Lecture notes: a designed minibinder for DUF7793 domain-containing protein, round by round

Target, DUF7793 domain-containing protein from Leeia: MRPRVWLGADGIVRVDHGNDPLITLEDIQWAVTRQQELADCPCPVIVFGSGRPSVPPEVKRYLSGPALCGVTSALAYVLEGWYLHHLFRLSLLYNRPQIPCFAFSNEPDAVAWLQRYLTPPARQAG
Starting binder, 65 residues: QFFDPDFEKLLAAGLYYVELGLAGQSDEAFDAFQEREAGEPYRAMSEEERRRFREAVREYARQNA

In silico complex, binder last:
């Protein structure tokens, strides 16, 4: 199922894959297309995950490659569960993405971290 | 699969190393720990991959200090 994608009033694009998602390359490419339709890029993004996401190797390669460099200024993951959160944090340090990435346990912390990646045009959000 | 079982085993062993407060130990001590706790997945890594993983675990430890 394709993720829900929307632009927040704060200028941050949000992507929600739901619970226990199987994340396909088509889903990611569709989400990136939606982001580009909704926001002036590059822009910051929050991705929500719950349960145990399944991410095929080709999706991992796409996300770590150059495809996001002109689209996403920084990527924050909001992940529930201590174990998944910490596994993912270590994974990001080992397989470093080409864009800034970090994992958080709650949305407010992700939003706070992303403030440094908002550009002056985003200050017009109502 | 984002968490291939072998890769998850490596990550879990890395987290455990930090939980036990061992992040300041030598590369040799790290390697021995990982070989014991993760086993074949760590032993199969190249020297470059092991170096990168050690750096990742140590950076993780600094972030959580």
């Amino acid at each position: 199922m394709r993720p829900r994608v929307w632009l927040g009033a704060d200028g941050i694009v949000r992507v929600d894959h739901g619970n226990d998602p199987l994340i396909t390359l088509e889903d990611i490419q569709w989400a990136v297309t939606r982001q580009q339709e909704l926001a002036d890029c590059p822009c910051p993004v929050i991705v929500f995950g719950s349960g145990r996401p399944s991410v095929p190797p080709e999706v991992k390669r796409y996300l770590s490659g150059p495809a996001l460099c002109g689209v996403t200024s920084a990527l924050a993951y909001v992940l529930e569960g201590w174990y998944l959160h910490h596994l993912f944090r270590l994974s990001l340090l080992y397989n470093r993405p080409q864009i800034p990435c970090f994992a958080f346990s709650n949305e407010p912390d992700a939003v706070a971290w992303l403030q440094r990646y908002l550009t002056p045009p985003a200050r017009q959000a109502g | 699969q984002f968490f291939d079982p072998d890769f998850e085993k490596l990550l879990a062993a890395g987290l455990y190393y930090v939980e036990l407060g061992l992040a300041g130990q030598s590369d040799e001590a790290f390697d021995a720990f990982q070989e014991r706790e993760a086993g074949e997945p760590y032993r199969a890594m190249s020297e470059e991959e092991r170096r990168r993983f050690r750096e990742a675990v140590r950076e993780y430890a600094r972030q959580n200090a």

Every structure and every binding effect described here is computed, not measured, and may be mistaken.

Round 1. The binder is changed by two mutations, methionine in place of Gln34 and tyrosine in place of Asn64. What follows for binding is no net effect, according to the prediction, so the starting design stays the current lead. Gln34, on helix 2, has no steady contact with the target, and neither does Met34. Asn64, near the end of helix 4, hydrogen-bonds to the target's Arg89. Tyr64 gives up that bond and lies against the target's Trp82 and His86 instead, while the binder's Tyr60 loses its contact with the target's Leu93. A plausible reading is that the new aromatic contact roughly pays for what is lost.

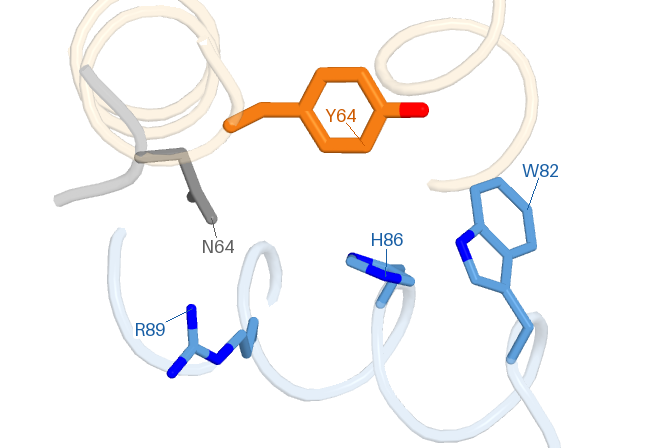
Close-up of tyrosine in place of Asn64, with the old side chain gray, the new one orange, and the target's Trp82, His86 and Arg89 blue. Here and below, any dashes link polar atoms that lie close in one sampled model; some don't hold up in repeat predictions, and the text doesn't count them.

Round 2. If the binder takes on valine in place of Leu15, aspartate in place of Glu49, leucine in place of Arg52 and arginine in place of Asn64, its engagement with the target will likely be severely impaired. The current lead is kept. Leu15, on helix 1, rests on the target's His86, Leu87 and Leu90. On helix 4, Arg52 hydrogen-bonds to the target's Tyr94 and lies against it, Asn64 bonds to the target's Arg89, and Glu49 makes only slight contact. The model finds no reliable placement for the changed binder, so its new contacts cannot be read. One likely factor is charge: Arg64 would put a second positive group near the target's Arg89. The four mutations cannot be told apart.

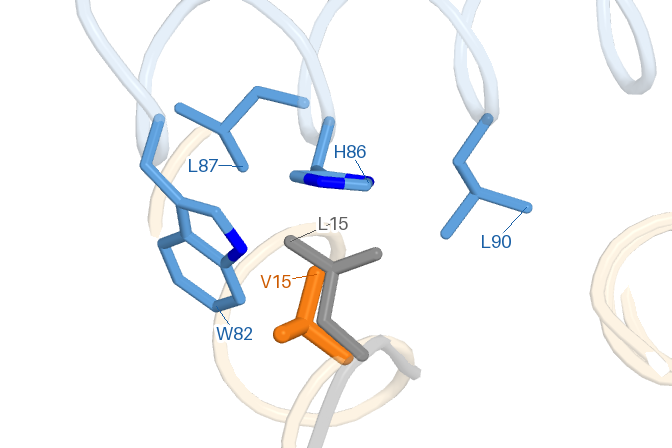
Close-up of valine in place of Leu15, laid onto the earlier design's pose, with the target's Trp82, His86, Leu87 and Leu90.

Round 3. Bearing glutamine in place of Leu11, glycine in place of Ala12, leucine in place of Gly14 and glycine in place of Asn64, the binder is predicted to bind the target far less strongly. The current lead does not change. Leu11 sits mid-helix 1 against the target's Leu87, Leu90 and Ser91. Ala12 and Gly14 make slight contact nearby, and Asn64 holds its bond to the target's Arg89. No dependable complex is modelled for the variant. Glutamine is polar where leucine meets a mostly greasy surface, which probably hurts, though the other three mutations may share the blame.

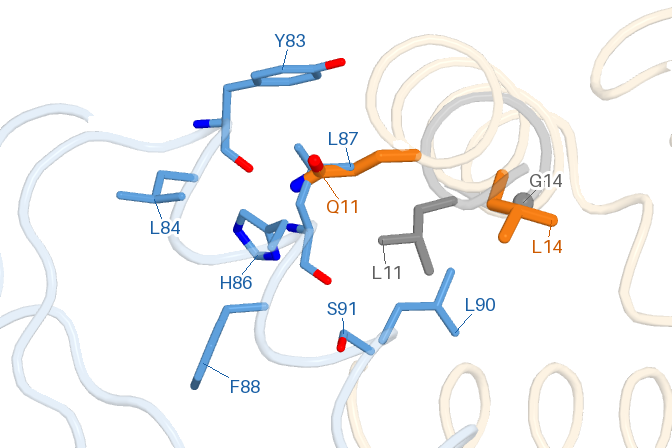
Close-up of glutamine in place of Leu11 and leucine in place of Gly14, laid onto the earlier design's pose, with the target's Tyr83, Leu84, His86, Leu87, Phe88, Leu90 and Ser91.

Round 4. Introducing serine in place of Phe7 and leucine in place of Ala56 will, by the prediction, sharply lower binding to the target. The current lead stands. Phe7, on helix 1, lies against the target's Tyr94. Ala56, on helix 4, touches the same tyrosine and the target's Leu93. The modelled pose is too uncertain to show what replaces these contacts. Serine is small and polar, so it probably cannot supply the aromatic surface of Phe7; whether the larger leucine at position 56 also does harm is left open.

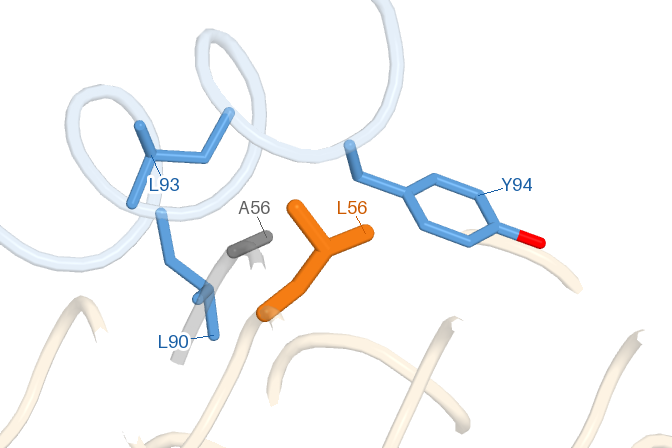
Close-up of leucine in place of Ala56, with the target's Leu90, Leu93 and Tyr94.

Round 5. The binder is changed by methionine in place of Phe2, aspartate in place of Glu8, tyrosine in place of Arg52 and methionine in place of Gln63. What follows for binding is, as predicted, a large impairment, and the current lead is retained. Phe2, in the N-terminal loop, shares a backbone-to-backbone hydrogen bond with the target's Val55 and covers Val55 and Phe88. Glu8 forms a salt bridge with the target's Arg52 and a hydrogen bond to its Tyr83. The binder's own Arg52 bonds to the target's Tyr94, and Gln63 to its Arg89. With no trustworthy pose for the variant, the clearest guess is that tyrosine lacks the positive charge of the binder's Arg52; the share of each mutation is unknown.

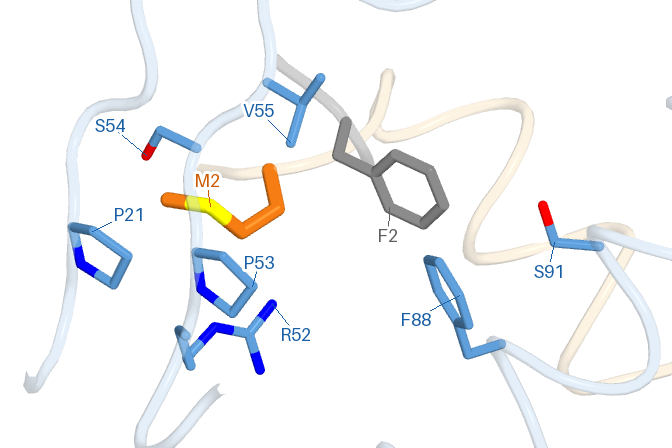
Close-up of methionine in place of Phe2, laid onto the earlier design's pose, with the target's Pro21, Arg52, Pro53, Ser54, Val55, Phe88 and Ser91.

Round 6. If the binder takes on isoleucine in place of Phe3, glutamine in place of Leu15, tryptophan in place of Met45 and glutamate in place of Phe53, its engagement with the target will likely be badly impaired. The current lead remains. Phe3 covers the target's Leu84, Leu87 and Phe88, and Leu15 its His86, Leu87 and Leu90. Met45, in the loop before helix 4, touches the target's Tyr94, while Phe53 meets Leu90 and Tyr94. The model does not settle on a pose. Two of the newcomers, Gln15 and Glu53, bring polarity or charge to greasy contacts, a probable but unisolated cause.

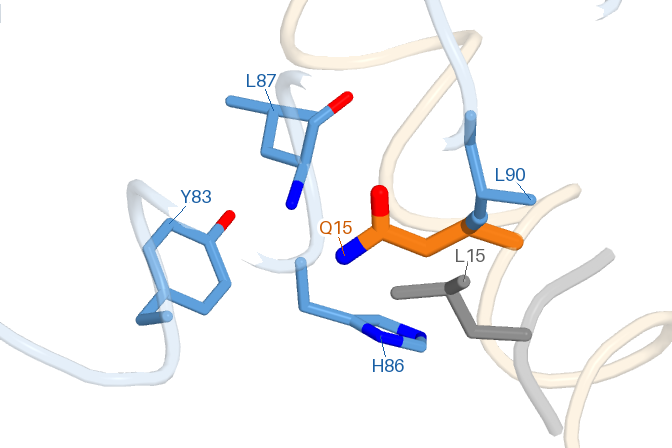
Close-up of glutamine in place of Leu15, with the target's Tyr83, His86, Leu87 and Leu90.

Round 7. Bearing isoleucine in place of Phe7, isoleucine in place of Glu8, tyrosine in place of Leu15 and glutamate in place of Met45, the binder is expected to bind the target much less strongly. The current lead holds. Phe7 and Met45 both lie against the target's Tyr94, and Leu15 fits over His86, Leu87 and Leu90. Glu8 pairs with the target's Arg52. The variant's pose is again unresolved. Isoleucine carries no charge, so the pairing from position 8 must be lost, which probably counts against the design alongside changes at three other contact positions.

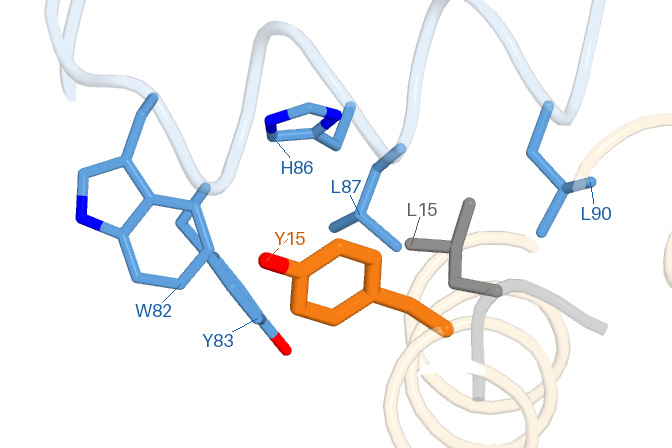
Close-up of tyrosine in place of Leu15, with the target's Trp82, Tyr83, His86, Leu87 and Leu90.

Round 8. Introducing serine in place of Gln1, leucine in place of Phe2, tyrosine in place of Met45 and glutamine in place of Glu49 will, by the prediction, raise binding to the target. All four are carried forward in the new current lead. Leu2 still covers the target's Val55 and Phe88, adds Leu84, and trades the backbone bond with Val55 for a backbone bond to Lys60. Tyr45 keeps the contact with the target's Tyr94. Positions 1 and 49 make only slight contact before and after. Some contacts go: Glu8 no longer bonds to the target's Tyr83, and Tyr60 leaves Leu93. Leucine's broader greasy contact may help, but the gain belongs to the set.

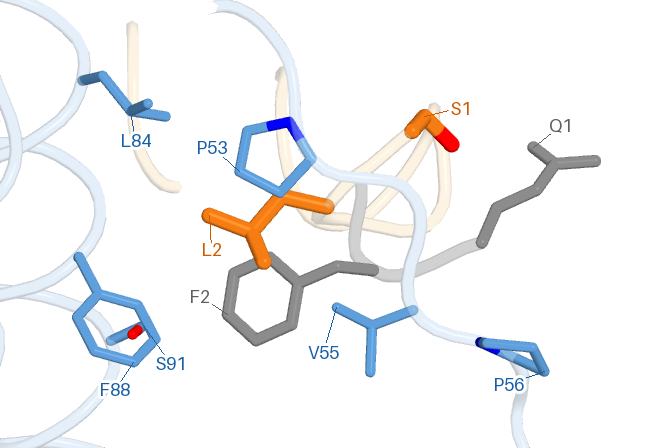
Close-up of leucine in place of Phe2 and serine in place of Gln1, with the target's Pro53, Val55, Pro56, Leu84, Phe88 and Ser91.

Round 9. The binder is changed by valine in place of Ser1, phenylalanine in place of Val18, glutamate in place of Gln49 and glutamate in place of Gln63. What follows for binding is a predicted impairment, so the current lead is unchanged. Val1 gains contact with the target's Tyr77 and Phe88, and Glu63 turns a hydrogen bond to Arg89 into a salt bridge. Against that, Leu2 loses its backbone bond to the target's Lys60, Asn64 loses its bond to Arg89, and position 63 leaves Phe102. Position 18 touches nothing steadily in either version. The lost contacts may outweigh the new charge pairing, though the mutations are not separated.

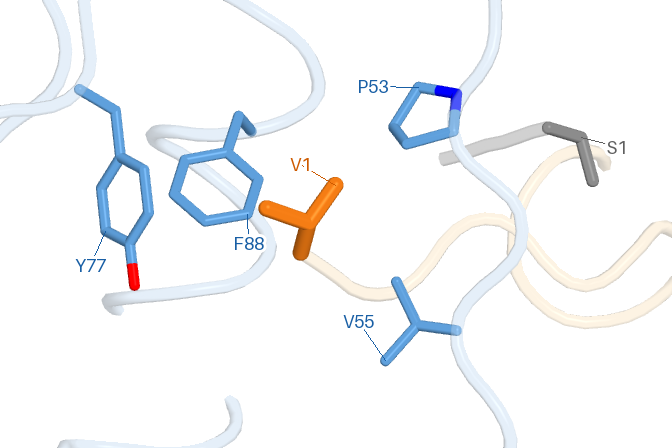
Close-up of valine in place of Ser1, the old binder laid onto the new pose, with the target's Pro53, Val55, Tyr77 and Phe88.

Round 10. If the binder takes on lysine in place of Arg52, leucine in place of Tyr60, methionine in place of Gln63 and tyrosine in place of Asn64, its engagement with the target will likely be enhanced. All four helix 4 mutations join the current lead. Lys52 keeps its side-chain bond to the backbone of the target's Tyr94. Leu60 gives up the bond to His86 but lies against Leu90 and Leu93. Met63 exchanges its bond to Arg89 for contact with Leu93 and Phe102. Tyr64 bonds to both His86 and Arg89 and rests on them. Some helix 1 contacts with the target's Leu87 and Leu90 disappear. Greasy side chains facing greasy target residues probably help, but no single mutation can claim the gain.

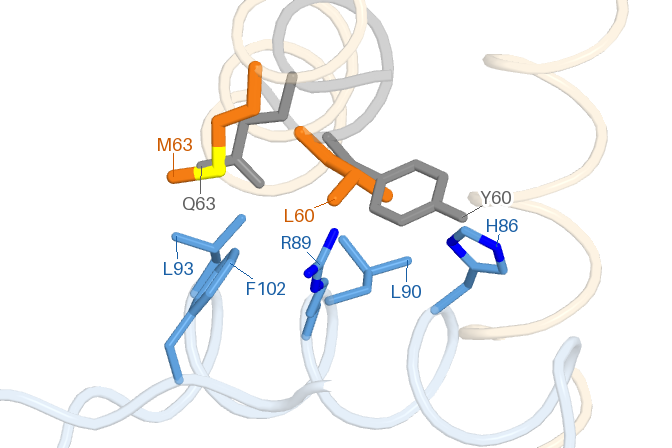
Close-up of leucine in place of Tyr60 and methionine in place of Gln63, with the target's His86, Arg89, Leu90, Leu93 and Phe102.

Round 11. Bearing phenylalanine in place of Leu11, isoleucine in place of Leu15, lysine in place of Ala56 and glutamine in place of Tyr64, the binder is predicted to bind the target far less strongly. The current lead is kept. Leu11 lies on the target's Leu90 and Ser91, Leu15 on Tyr83, His86 and Leu87, and Ala56 on Leu93 and Tyr94. Tyr64 both bonds to and covers His86 and Arg89. The variant has no well-defined pose. Lysine brings a charge to a position that touches leucine and tyrosine, and glutamine lacks tyrosine's ring; either may contribute.

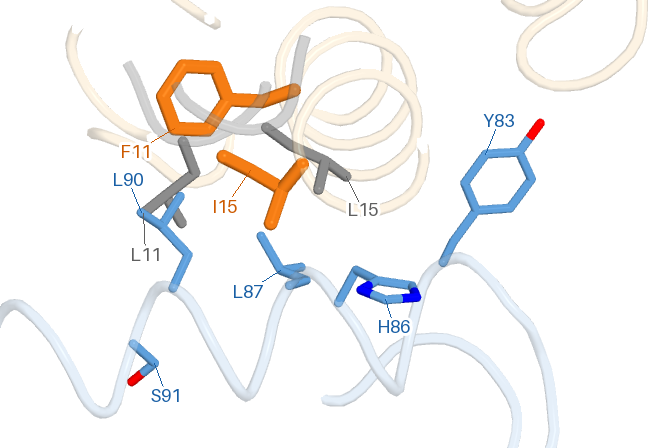
Close-up of isoleucine in place of Leu15 and phenylalanine in place of Leu11, with the target's Tyr83, His86, Leu87, Leu90 and Ser91.

Round 12. Introducing asparagine in place of Leu2, methionine in place of Tyr45, arginine in place of Lys52 and glutamate in place of Met63 will, by the prediction, greatly lower binding to the target. The current lead does not move. Leu2 has backbone bonds with the target's Pro53 and Lys60 and covers Leu84 and Phe88; Asn2 keeps only a contact with Val55. Met45 loses the bond to Tyr94 but still touches it. Arg52 keeps lysine's contacts. Glu63 gains a salt bridge with Arg89 and leaves Leu93 and Phe102. Polar asparagine is probably a poor stand-in for leucine here, though it is one change of four.

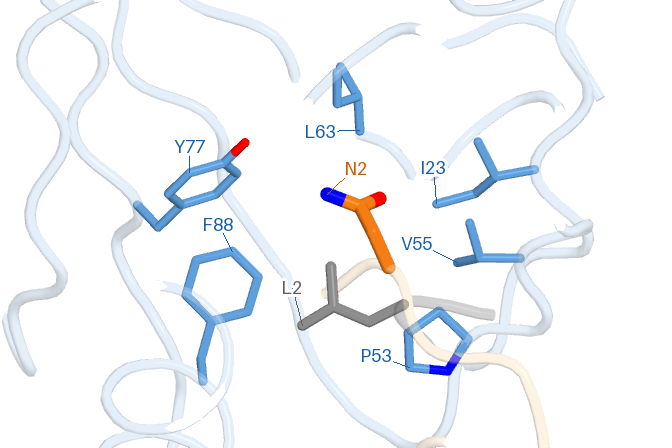
Close-up of asparagine in place of Leu2, the old binder laid onto the new pose, with the target's Ile23, Pro53, Val55, Leu63, Tyr77 and Phe88.

Round 13. The binder is changed by leucine in place of Glu19 and glutamate in place of Ala44. What follows for binding is a predicted impairment, and the current lead stays. Glu19, on helix 1, only grazes the target's Tyr83, whereas Leu19 lies against Trp82. Position 44, on helix 3, has no steady contact either way. Elsewhere, Glu8 gains the target's Leu87 and Leu15 loses Tyr83. These small exchanges do not really explain the drop.

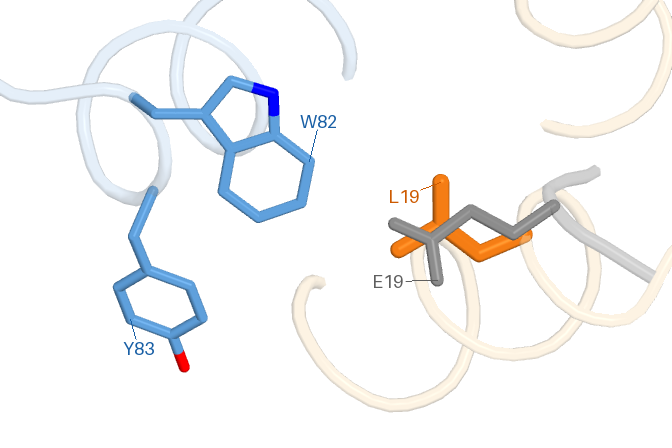
Close-up of leucine in place of Glu19, with the target's Trp82 and Tyr83.

Round 14. If the binder takes on isoleucine in place of Met63 and tryptophan in place of Tyr64, its engagement with the target will likely be impaired. The current lead is retained. Ile63 still touches the target's Phe102 but no longer reaches Leu93. Trp64 covers Trp82 and His86, yet loses the hydrogen bonds to His86 and Arg89 that Tyr64 makes. The likely lesson is that aromatic bulk alone does not replace tyrosine's mix of ring and polar group, although Ile63 may also play a part.

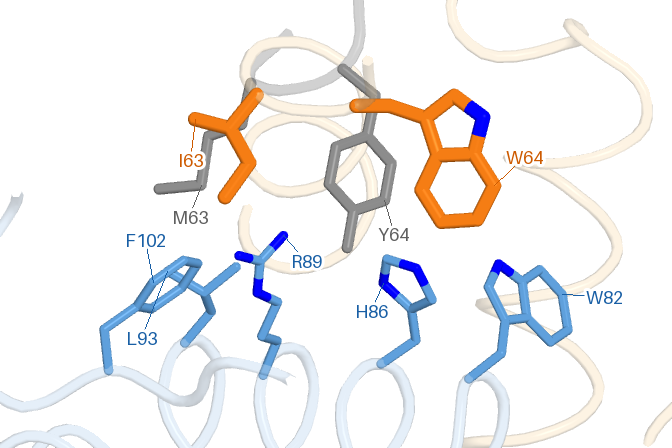
Close-up of tryptophan in place of Tyr64 and isoleucine in place of Met63, with the target's Trp82, His86, Arg89, Leu93 and Phe102.

Round 15. Bearing asparagine in place of Phe7 and isoleucine in place of Leu11, the binder is expected to bind the target far less strongly. The current lead stands. Phe7 covers the target's Ser91 and Tyr94, and Leu11, one turn along helix 1, covers Leu90 and Ser91. The model offers no firm pose for the pair. Asparagine is polar and has no aromatic ring, so the loss of Phe7 is a reasonable suspect; the part played by Ile11 is unclear.

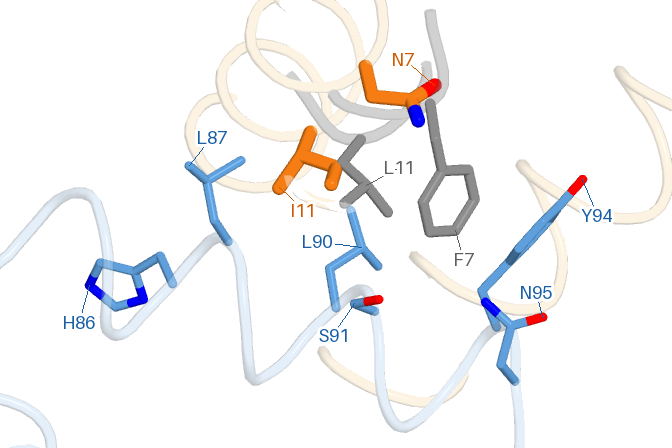
Close-up of isoleucine in place of Leu11 and asparagine in place of Phe7, with the target's His86, Leu87, Leu90, Ser91, Tyr94 and Asn95.

Round 16. Introducing valine in place of Ala12 and aspartate in place of Glu19 will, by the prediction, raise binding to the target. Both mutations are carried forward. Ala12, on helix 1, makes only slight contact with the target's Tyr83 and Leu87, while Val12 lies firmly against Leu87. Asp19 loses the faint touch on Tyr83 that Glu19 has. The added greasy surface at position 12 is the likelier source of the gain, but the two mutations are not tested apart.

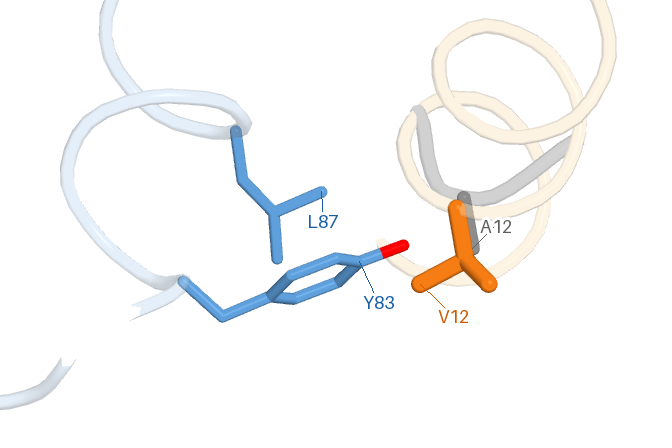
Close-up of valine in place of Ala12, with the target's Tyr83 and Leu87.

The design from round 16 is the overall best, and it is predicted to bind far more strongly than the starting one.

Final binder: SLFDPDFEKLLVAGLYYVDLGLAGQSDEAFDAFQEREAGEPYRAYSEEQRRKFREAVRELARMYA

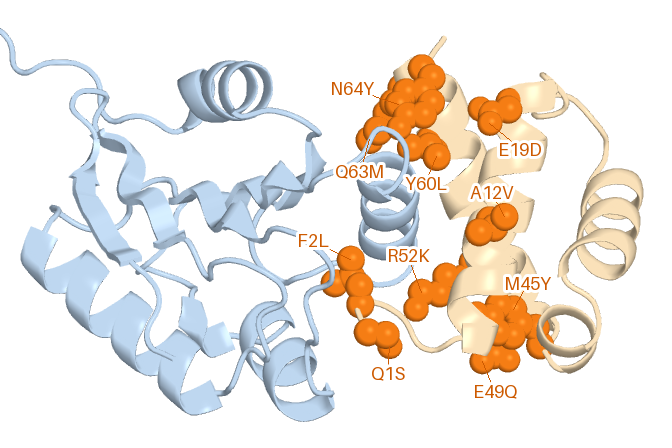
The whole final complex, with the target pale blue, the binder pale orange, and the side chains that differ from the start shown as orange spheres.

What this target wants from a binder, as far as the predictions go, is a greasy surface with a few well-placed polar contacts. On helix 1, Phe7, Leu11 and Leu15 face the target's Leu87, Leu90, Ser91 and Tyr94 region. Every set of mutations that alters any of them falls far behind, even when the newcomer is also greasy, so the predictions favor leaving them alone, though none is tested singly. Valine at position 12 appears to extend this surface.

In the N-terminal loop, leucine at position 2 is favored over phenylalanine as part of a winning set, while the sets with methionine or asparagine there fall behind. On helix 4, Phe53 and a small Ala56 are best kept, since sets that change them do badly. Leucine at 60 and methionine at 63 suit the target's Leu90, Leu93 and Phe102. Glutamate at 63 gains a salt bridge with Arg89, yet both sets containing it lose ground.

The polar contacts need matching care. Position 52 seems to want a positive charge near the target's Tyr94, with lysine in the best design. Tyrosine at 64 can both cover and bond to His86 and Arg89, but its benefit depends on context: it changes nothing in round 1 and appears in a winning set in round 10. Glu8 pairs with the target's Arg52 in the starting design, and both sets that replace it fail badly in the predictions. What to avoid, then, is polar or charged side chains against the target's leucines, a positive charge at 64, and the assumption that more bulk or one new salt bridge must improve binding.